Student: How does a nanobody cover a mostly helical surface where aromatic and aliphatic side chains lie among charged ones, burying the oily groups without stranding the charges? Our target is a bacterial DUF3303 domain-containing protein.

Target sequence: MQFMLTWTLHPETFEEALQYFSQLTPEDDREQLGESVTLVGRWNDLVSRTGVAILESDDVSAVNDFCLKWTNVCDMKITPVMNDEKVRALGKSRS

Starting nanobody: QVQLQESGGGLVQPGGSLRLSCAASGTESLSDFVGWYRQAPGKERELVASIITESRRVYAESVEGRFTISRDNVKNTLYLQMNSLKPEDTAMYYCRDLLDGSWGQGTQVTVSS

Predicted structure:
């Protein structure tokens, strides 16, 4: 199951959050997400202090646990989403 | 906001050791991103050590090999073990929760003969 994670970083802690994120490695990402959550992709718009990621998991609690670690420095939203393959299959089944 | 209180500072001779503690209180726990800073008289506050993830710590070059950061999640406490202390380590030491933005009030460490 895929989730779209969107966030806006708080301005007062933006530089500190950027510096700490810059120290993290892909292995650190895997550790923080845990075994049940996979990072499909992550993109940041540093000028607007926003970002988006696609996470894959069957465990919504694990997705929330990861996000709650960051709520002091950003506002986050978790939205269930479907890739093109699943959307097209759903559309065919409705005809 | 987590409330932070440092302890364990004091006067010690060069080559000595101290263990600083930072107790978190209130309704919230320490986050995953925590660290120790220090500020010597007339200098800027600098990062000494931080926990980045459960398995990874980062140290300032000036303290690497001598200081060890650790935490106890059950006691909600952050520690700094300082060995082989030098006069240059004299400073006010602060703990910080970097995600919560909270600072402690500080504990003084003085290394002098």
């Amino acid at each position: 199951m895929q989730f779209m994670l969107t966030w806006t970083l708080h301005p007062e802690t933006f530089e500190e959050a950027l510096q700490y994120f810059s120290q993290l490695t892909p292995e650190d990402d895997r550790e923080q997400l845990g075994e049940s959550v996979t990072l499909v992709g992550r993109w940041n718009d540093l000028v607007s202090r926003t970002g988006v990621a696609i996470l894959e998991s069957d465990d919504v609690s694990a997705v929330n646990d990861f996000c709650l670690k960051w709520t002091n420095v950003c506002d986050m939203k978790i939205t269930p989403v479907m890739n093109d393959e699943k959307v097209r299959a759903l559309g065919k089944s409705r005809s | 906001q987590v409330q932070l209180q440092e302890s364990g500072g004091g006067l010690v001779q060069p080559g000595g050791s101290l263990r600083l503690s930072c107790a978190a209180s209130g309704t919230e726990s320490l986050s995953d991103f925590v660290g120790w800073y220090r500020q010597a008289p007339g200098k800027e506050r600098e990062l000494v050590a931080s926990i980045i993830t459960e398995s990874r710590r980062v140290y300032a070059e000036s303290v690497e090999g001598r200081f060890t950061i650790s935490r106890d999640n059950v006691k909600n406490t952050l520690y700094l073990q300082m060995n082989s202390l030098k006069p240059e380590d004299t400073a006010m030491y602060y703990c910080r929760d970097l995600l919560d933005g909270s600072w402690g009030q500080g504990t003084q460490v003085t290394v002098s003969s």

Tutor: We can compare mutants with the current lead, initially this nanobody. Every structure is computed, and every binding outcome is inferred from those models without measurement. Numbering runs sequentially along each chain, rather than by an antibody scheme, and mutations are always in the binder.

Student: Take R56T, L98I and D100S. In CDR2, Arg56 forms a salt bridge with target Asp28 and hydrogen-bonds to the Gln23 backbone. In CDR3, Leu98 rests on target Tyr20, and Asp100 hydrogen-bonds to Asn72. What happens?

Tutor: The mutant is predicted to be strongly deleterious, with no reliable binding pose. Threonine may be too short to replace arginine's contacts, but the three effects cannot be separated.

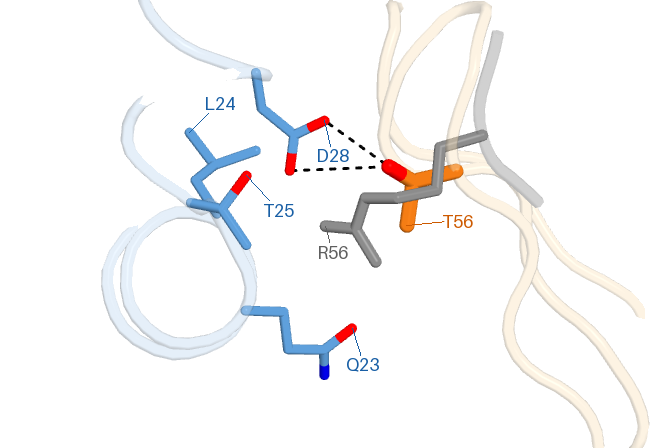
R56T near target Gln23 and Asp28, with the old side chain gray, the new one orange and target residues blue. Here and below, any dashes link polar atoms that lie close in one sampled model; a bond that most other predictions lack is treated as absent in the text.

Student: What about D32G, S55R and V58S? Asp32 in CDR1 pairs with target Lys69, while in CDR2 Ser55 hydrogen-bonds to target Glu31 and Val58 grazes Gln23.

Tutor: These are expected to reduce affinity, and the binder's placement becomes uncertain. Glycine cannot keep the salt bridge, and arginine, though opposite in charge to Glu31, may be too bulky for serine's place.

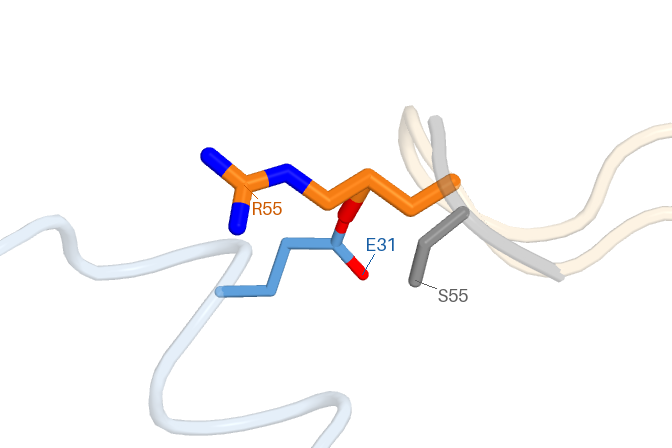
S55R beside target Glu31.

Student: And L98F with L99I? These CDR3 leucines meet the target's hydrophobic residues, Leu98 at Tyr20 and Leu99 at Trp70 and Val73.

Tutor: The modelled interface deteriorates, leaving no dependable contacts to inspect. Both replacements are hydrophobic, so shape may matter: isoleucine branches closer to the backbone than leucine does.

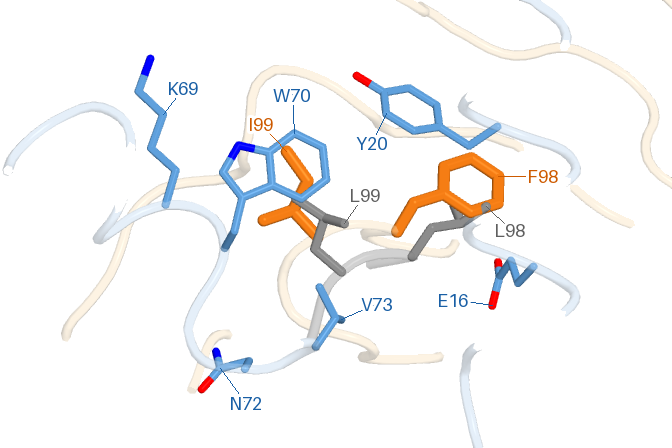
L98F and L99I among target Tyr20, Trp70 and Val73.

Student: Suppose L98F comes with R56Y and R96H. Besides Leu98's contact with target Tyr20, that involves two salt bridges, from Arg56 to target Asp28 and from CDR3's Arg96 to target Glu16.

Tutor: That is predicted to be neutral. Both bridges disappear and the binder shifts, placing Tyr56 against target Gln23, while Phe98 meets Glu16 and makes a backbone hydrogen bond to Asn72. Binder Asp32 trades Lys69 for Tyr20. The new contacts plausibly offset the losses.

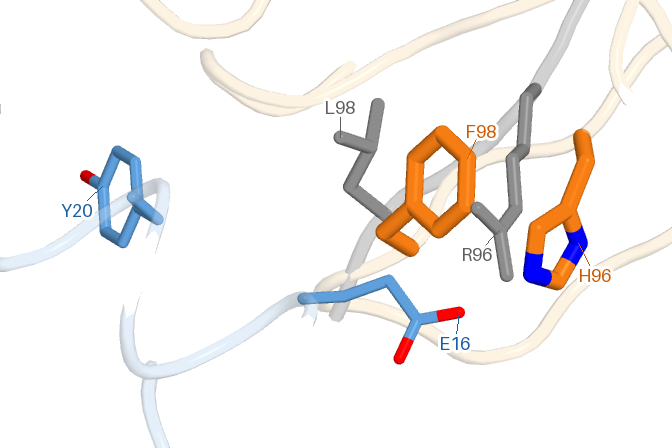
L98F and R96H near target Glu16 and Tyr20.

Student: How do F33Q and T53P fare? Phe33 in CDR1 lies against target Tyr20 and Trp70. Thr53 in CDR2 touches target Asp28 and Gln32 and hydrogen-bonds to Glu31.

Tutor: Predicted affinity falls sharply, and no convincing pose emerges. Proline removes threonine's hydroxyl and constrains the backbone, while glutamine puts a polar group beside aromatic rings. Either could be responsible.

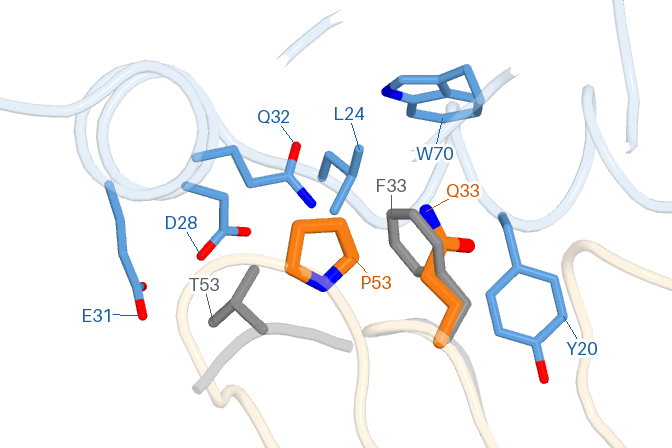
T53P and F33Q overlaid on the current lead's pose, with target Tyr20, Asp28, Glu31 and Trp70.

Student: What of E54G and V58L? Glu54 in CDR2 makes a backbone hydrogen bond to target Glu31, with their negative charges close together. Val58 only brushes target Gln23.

Tutor: The pair is predicted to be deleterious, and the pose is unresolved. Any relief of repulsion may be outweighed by glycine loosening the loop or by leucine's extra bulk.

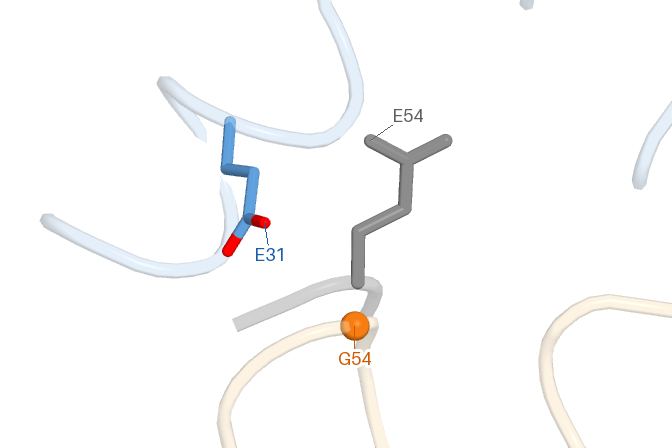
E54G beside target Glu31.

Student: Consider F33Y and L99F. Phe33 contacts target Tyr20 and Trp70, and Leu99 contacts target Trp70 and Val73.

Tutor: Expected affinity is essentially unchanged. Phe99 spreads across target Tyr20, Lys69, Trp70 and Val73, while Tyr33 keeps only Tyr20. A gain at one position may balance a loss at the other.

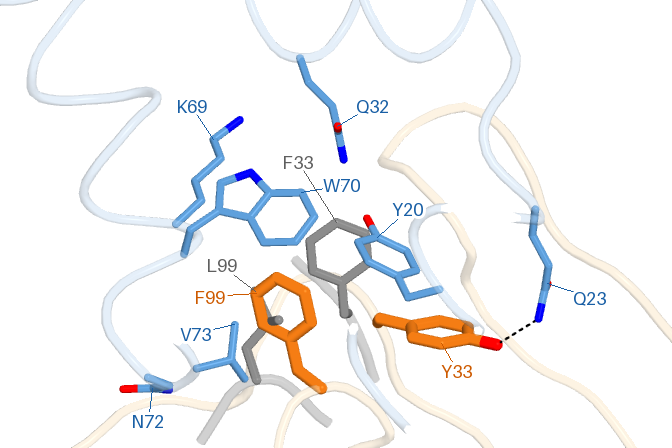
L99F and F33Y with target Tyr20, Lys69, Trp70 and Val73.

Student: And E54S with L99A, changing the glutamate beside target Glu31 and the leucine on target Trp70 and Val73?

Tutor: Together they are expected to reduce affinity. There is no trustworthy pose, but alanine probably covers too little of the hydrophobic patch. The serine may contribute too.

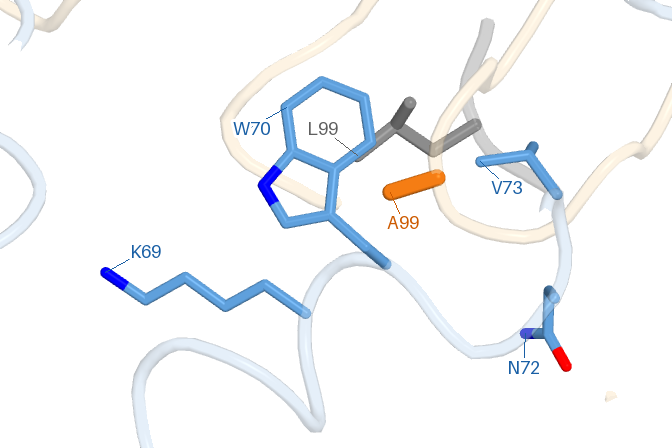
L99A near target Trp70 and Val73.

Student: What follows from D32T, S50V and S55P? Asp32 pairs with target Lys69, Ser50 in CDR2 has no consistent partner, and Ser55 hydrogen-bonds to target Glu31.

Tutor: The modelled interface deteriorates severely, with no settled arrangement. Threonine lacks aspartate's charge, and proline has neither a hydroxyl nor a backbone NH to offer Glu31, so lost polar pairing is a reasonable guess.

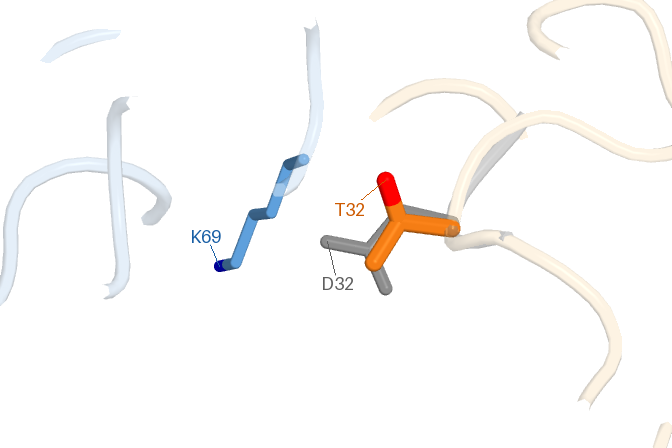
D32T overlaid on the current lead's pose, beside target Lys69.

Student: How about L99F with D100S? Leu99 sits on target Trp70 and Val73, and Asp100 hydrogen-bonds to target Asn72.

Tutor: The prediction is neutral. Phe99 touches target Lys69, Trp70, Asn72 and Val73, and binder Leu98 gains Glu16 and Val73, but Ser100 has no lasting contact. Added packing may compensate for the missing hydrogen bond.

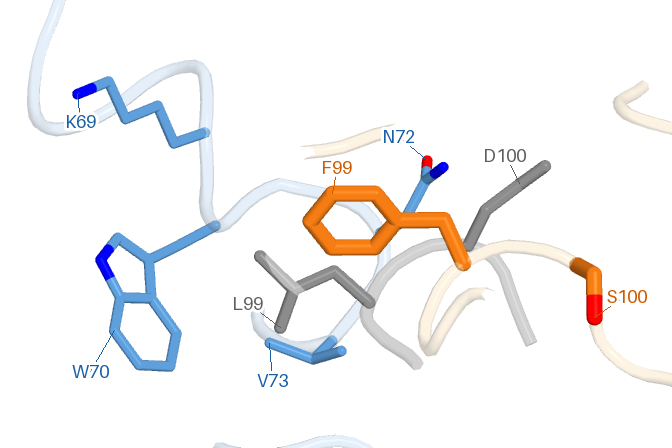
L99F and D100S with target Lys69, Trp70, Asn72 and Val73.

Student: And R56K with D100T? Arg56 engages target Asp28 and the Gln23 backbone, and Asp100 bonds to target Asn72.

Tutor: Modelled affinity holds about level, so the starting nanobody remains the current lead. Lys56 preserves the salt bridge, and Thr100 still leans on Asn72. The two lost hydrogen bonds appear dispensable here.

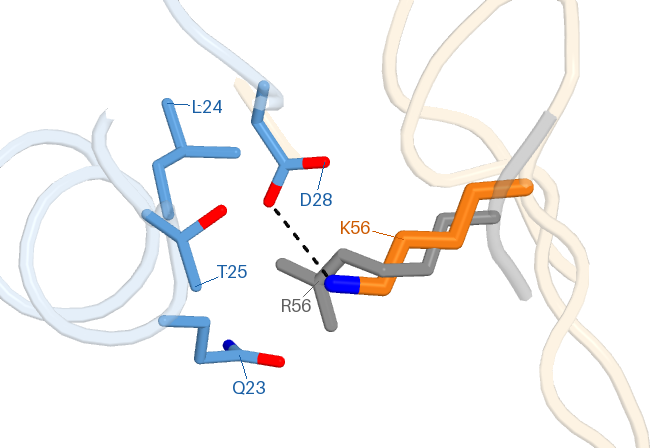
R56K near target Gln23 and Asp28.

Student: What about R56F, R96H and D100H, whose original residues pair with target Asp28, Glu16 and Asn72, respectively?

Tutor: This mutant is predicted to be strongly deleterious and has no credible pose. Losing two salt bridges may hurt, yet the neutral mutant containing R56Y and R96H also lacks both. Those contacts alone do not explain the difference.

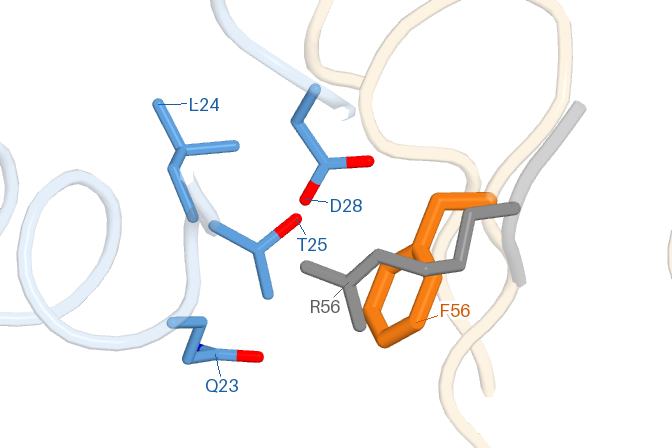
R56F overlaid on the current lead's pose, near target Gln23 and Asp28.

Student: Take I52V and G101L. Ile52 in CDR2 nestles against target Tyr20 and Leu24, while Gly101 in CDR3 makes no regular contact.

Tutor: The modelled interface improves, and this mutant becomes the current lead. Val52 makes a backbone hydrogen bond to target Tyr20, and Leu101 reaches Glu16, although binder Arg56 loses its packing against Asp28 and Leu99 leaves Trp70. The smaller valine may let the backbone approach while leucine adds contact surface, but neither mutation is isolated.

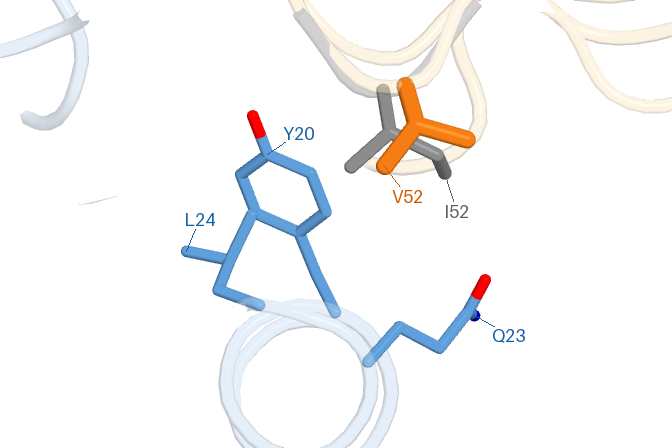
I52V with target Tyr20, Gln23 and Leu24.

Student: On that background, what do F33M, R96I and L101I do? Phe33 now touches target Tyr20, Arg96 only skims target Glu16, and Leu101 lies against that same glutamate.

Tutor: They are expected to reduce affinity. The binder repositions, with Met33 on target Tyr20 and Trp70, Ile101 on Thr13 and Val73, and Ile96 just grazing Glu16. Backbone hydrogen bonds from binder Val52 and Glu54 vanish, perhaps costing more than the new contacts return.

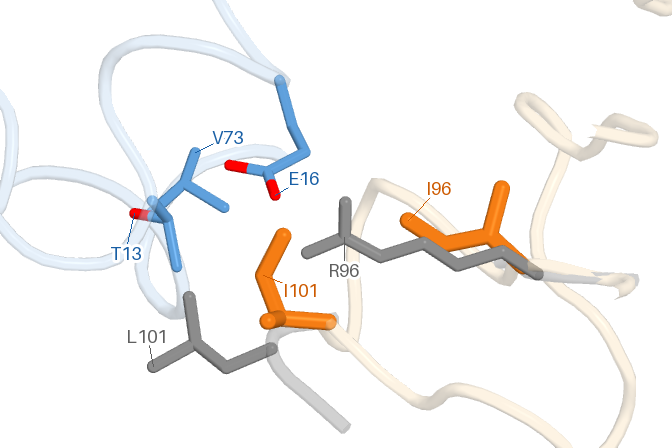
L101I and R96I near target Thr13, Glu16 and Val73, with the old binder overlaid on the new pose.

Student: And T53K, S55Y and L99V? Thr53 and Ser55 both hydrogen-bond to target Glu31, and Leu99 now contacts target Glu16, Tyr20 and Val73.

Tutor: A large loss of affinity is predicted, without a clear pose. Bulky replacements may disrupt the small hydroxyl pair around Glu31, and valine may fall short of the hydrophobic patch.

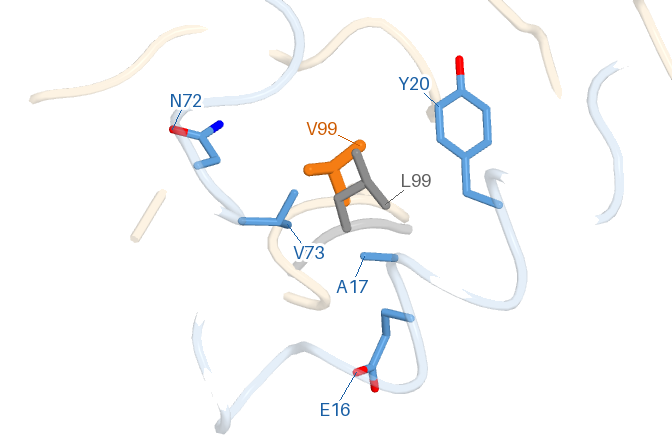
L99V overlaid on the current lead's pose, with target Glu16, Tyr20 and Val73.

Student: What if L98F, L99F and D100S come together? In the current lead, Leu98 scarcely reaches target Glu16, Leu99 meets target Glu16, Tyr20 and Val73, and Asp100 has no stable partner.

Tutor: The combination is predicted to be beneficial, and all three carry forward. In a shifted pose, Phe98 covers target Thr13, Glu16, Ala17 and Val73. Phe99 covers Tyr20, Lys69 and Trp70, with a backbone hydrogen bond to Asn72. Binder Arg96 regains its salt bridge, though Thr53 loses its bond to Glu31. Each mutation also appears in a neutral mutant, so the benefit may depend on pairing the rings or on the Val52 and Leu101 background.

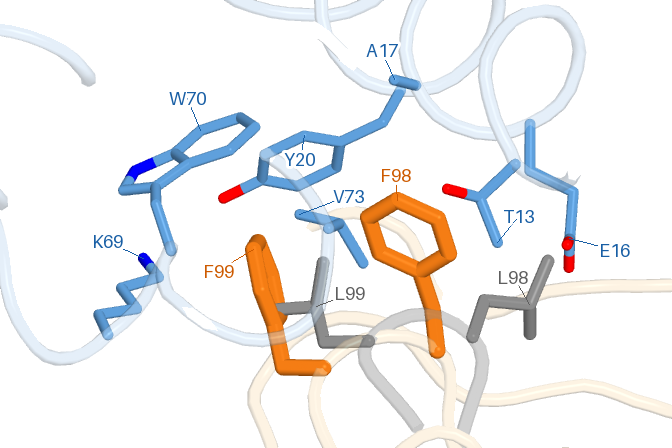
L98F and L99F near target Glu16, Tyr20, Trp70 and Val73, with the old binder overlaid on the new pose.

Student: How about F33I and F98G? Phe33 touches target Tyr20, and Phe98 spans target Thr13, Glu16, Ala17 and Val73.

Tutor: The modelled interface deteriorates greatly, and no pose is well supported. Glycine removes a broad packing surface and adds flexibility, a likely cause, although isoleucine may also fit poorly.

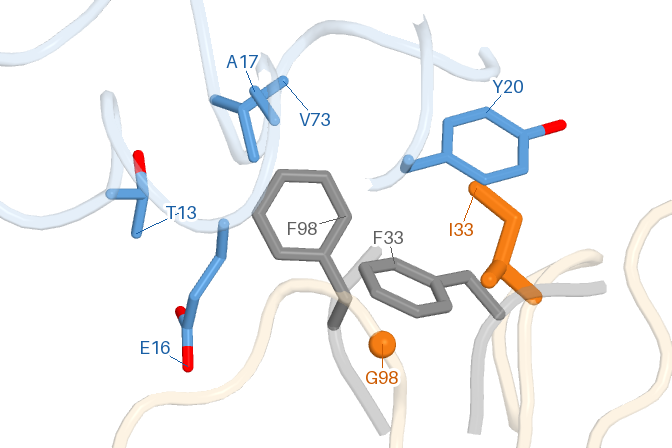
F98G and F33I with target Thr13, Glu16, Ala17, Tyr20 and Val73.

Student: And F33A with E54P? Phe33 rests on target Tyr20, while Glu54 now has no persistent contact.

Tutor: These are expected to enhance affinity, and both join the current lead. Ala33 still touches Tyr20, and Pro54 brushes Glu31. Hydrogen bonds return from binder Val52 to target Tyr20, and from Thr53 and the Ser55 backbone to Glu31. Proline may steady CDR2 while removing a negative charge near an acidic surface, and alanine may allow a closer fit. Their separate shares are unknown.

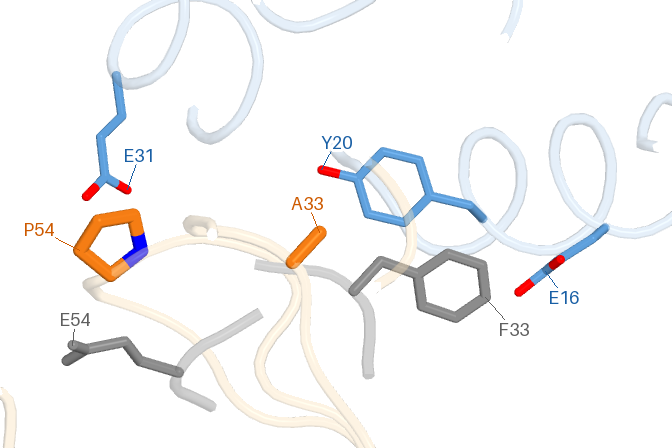
F33A and E54P with target Glu16, Tyr20 and Glu31.

Student: Where does that leave the design?

Tutor: That mutant is the best overall, with a confidently modelled interface and a large predicted improvement over the start. It carries F33A, I52V, E54P, L98F, L99F, D100S and G101L.

Final sequence: QVQLQESGGGLVQPGGSLRLSCAASGTESLSDAVGWYRQAPGKERELVASIVTPSRRVYAESVEGRFTISRDNVKNTLYLQMNSLKPEDTAMYYCRDFFSLSWGQGTQVTVSS

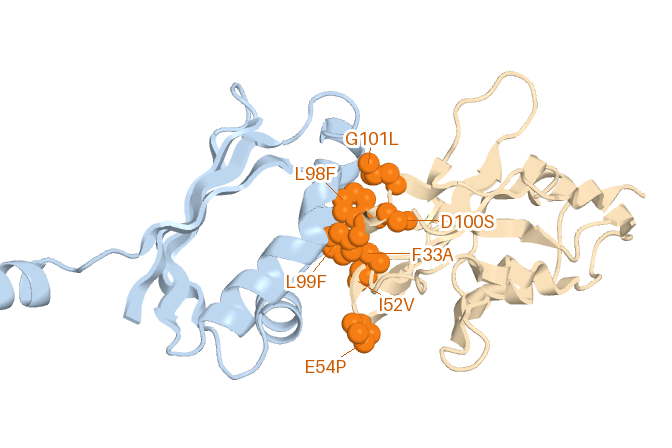
The whole final complex, with the target pale blue, the binder pale orange and side chains that differ from the start as orange spheres.

Student: So what does this target want from a binder?

Tutor: The predictions favor a hydrophobic center with polar partners around it. In CDR3, aromatic Phe98 and Phe99 together cover target Tyr20, Trp70 and Val73, while Leu101 extends to Thr13 and Asn72. Smaller nonpolar residues, binder Ala33 and Val52, suffice beside Tyr20.

In CDR2, they favor the small hydroxyls of Thr53 and Ser55 facing target Glu31, with proline between them. Complementary charges complete the interface: binder Asp32 with target Lys69, Arg96 with Glu16, and Arg56 with Asp28, where lysine also appears tolerated.

They disfavor short or beta-branched residues at binder position 99, proline or bulky residues at 53 and 55, and glycine at 32, 54 or 98. Because every mutant combines mutations, these preferences are inferences that may change with the neighboring residues.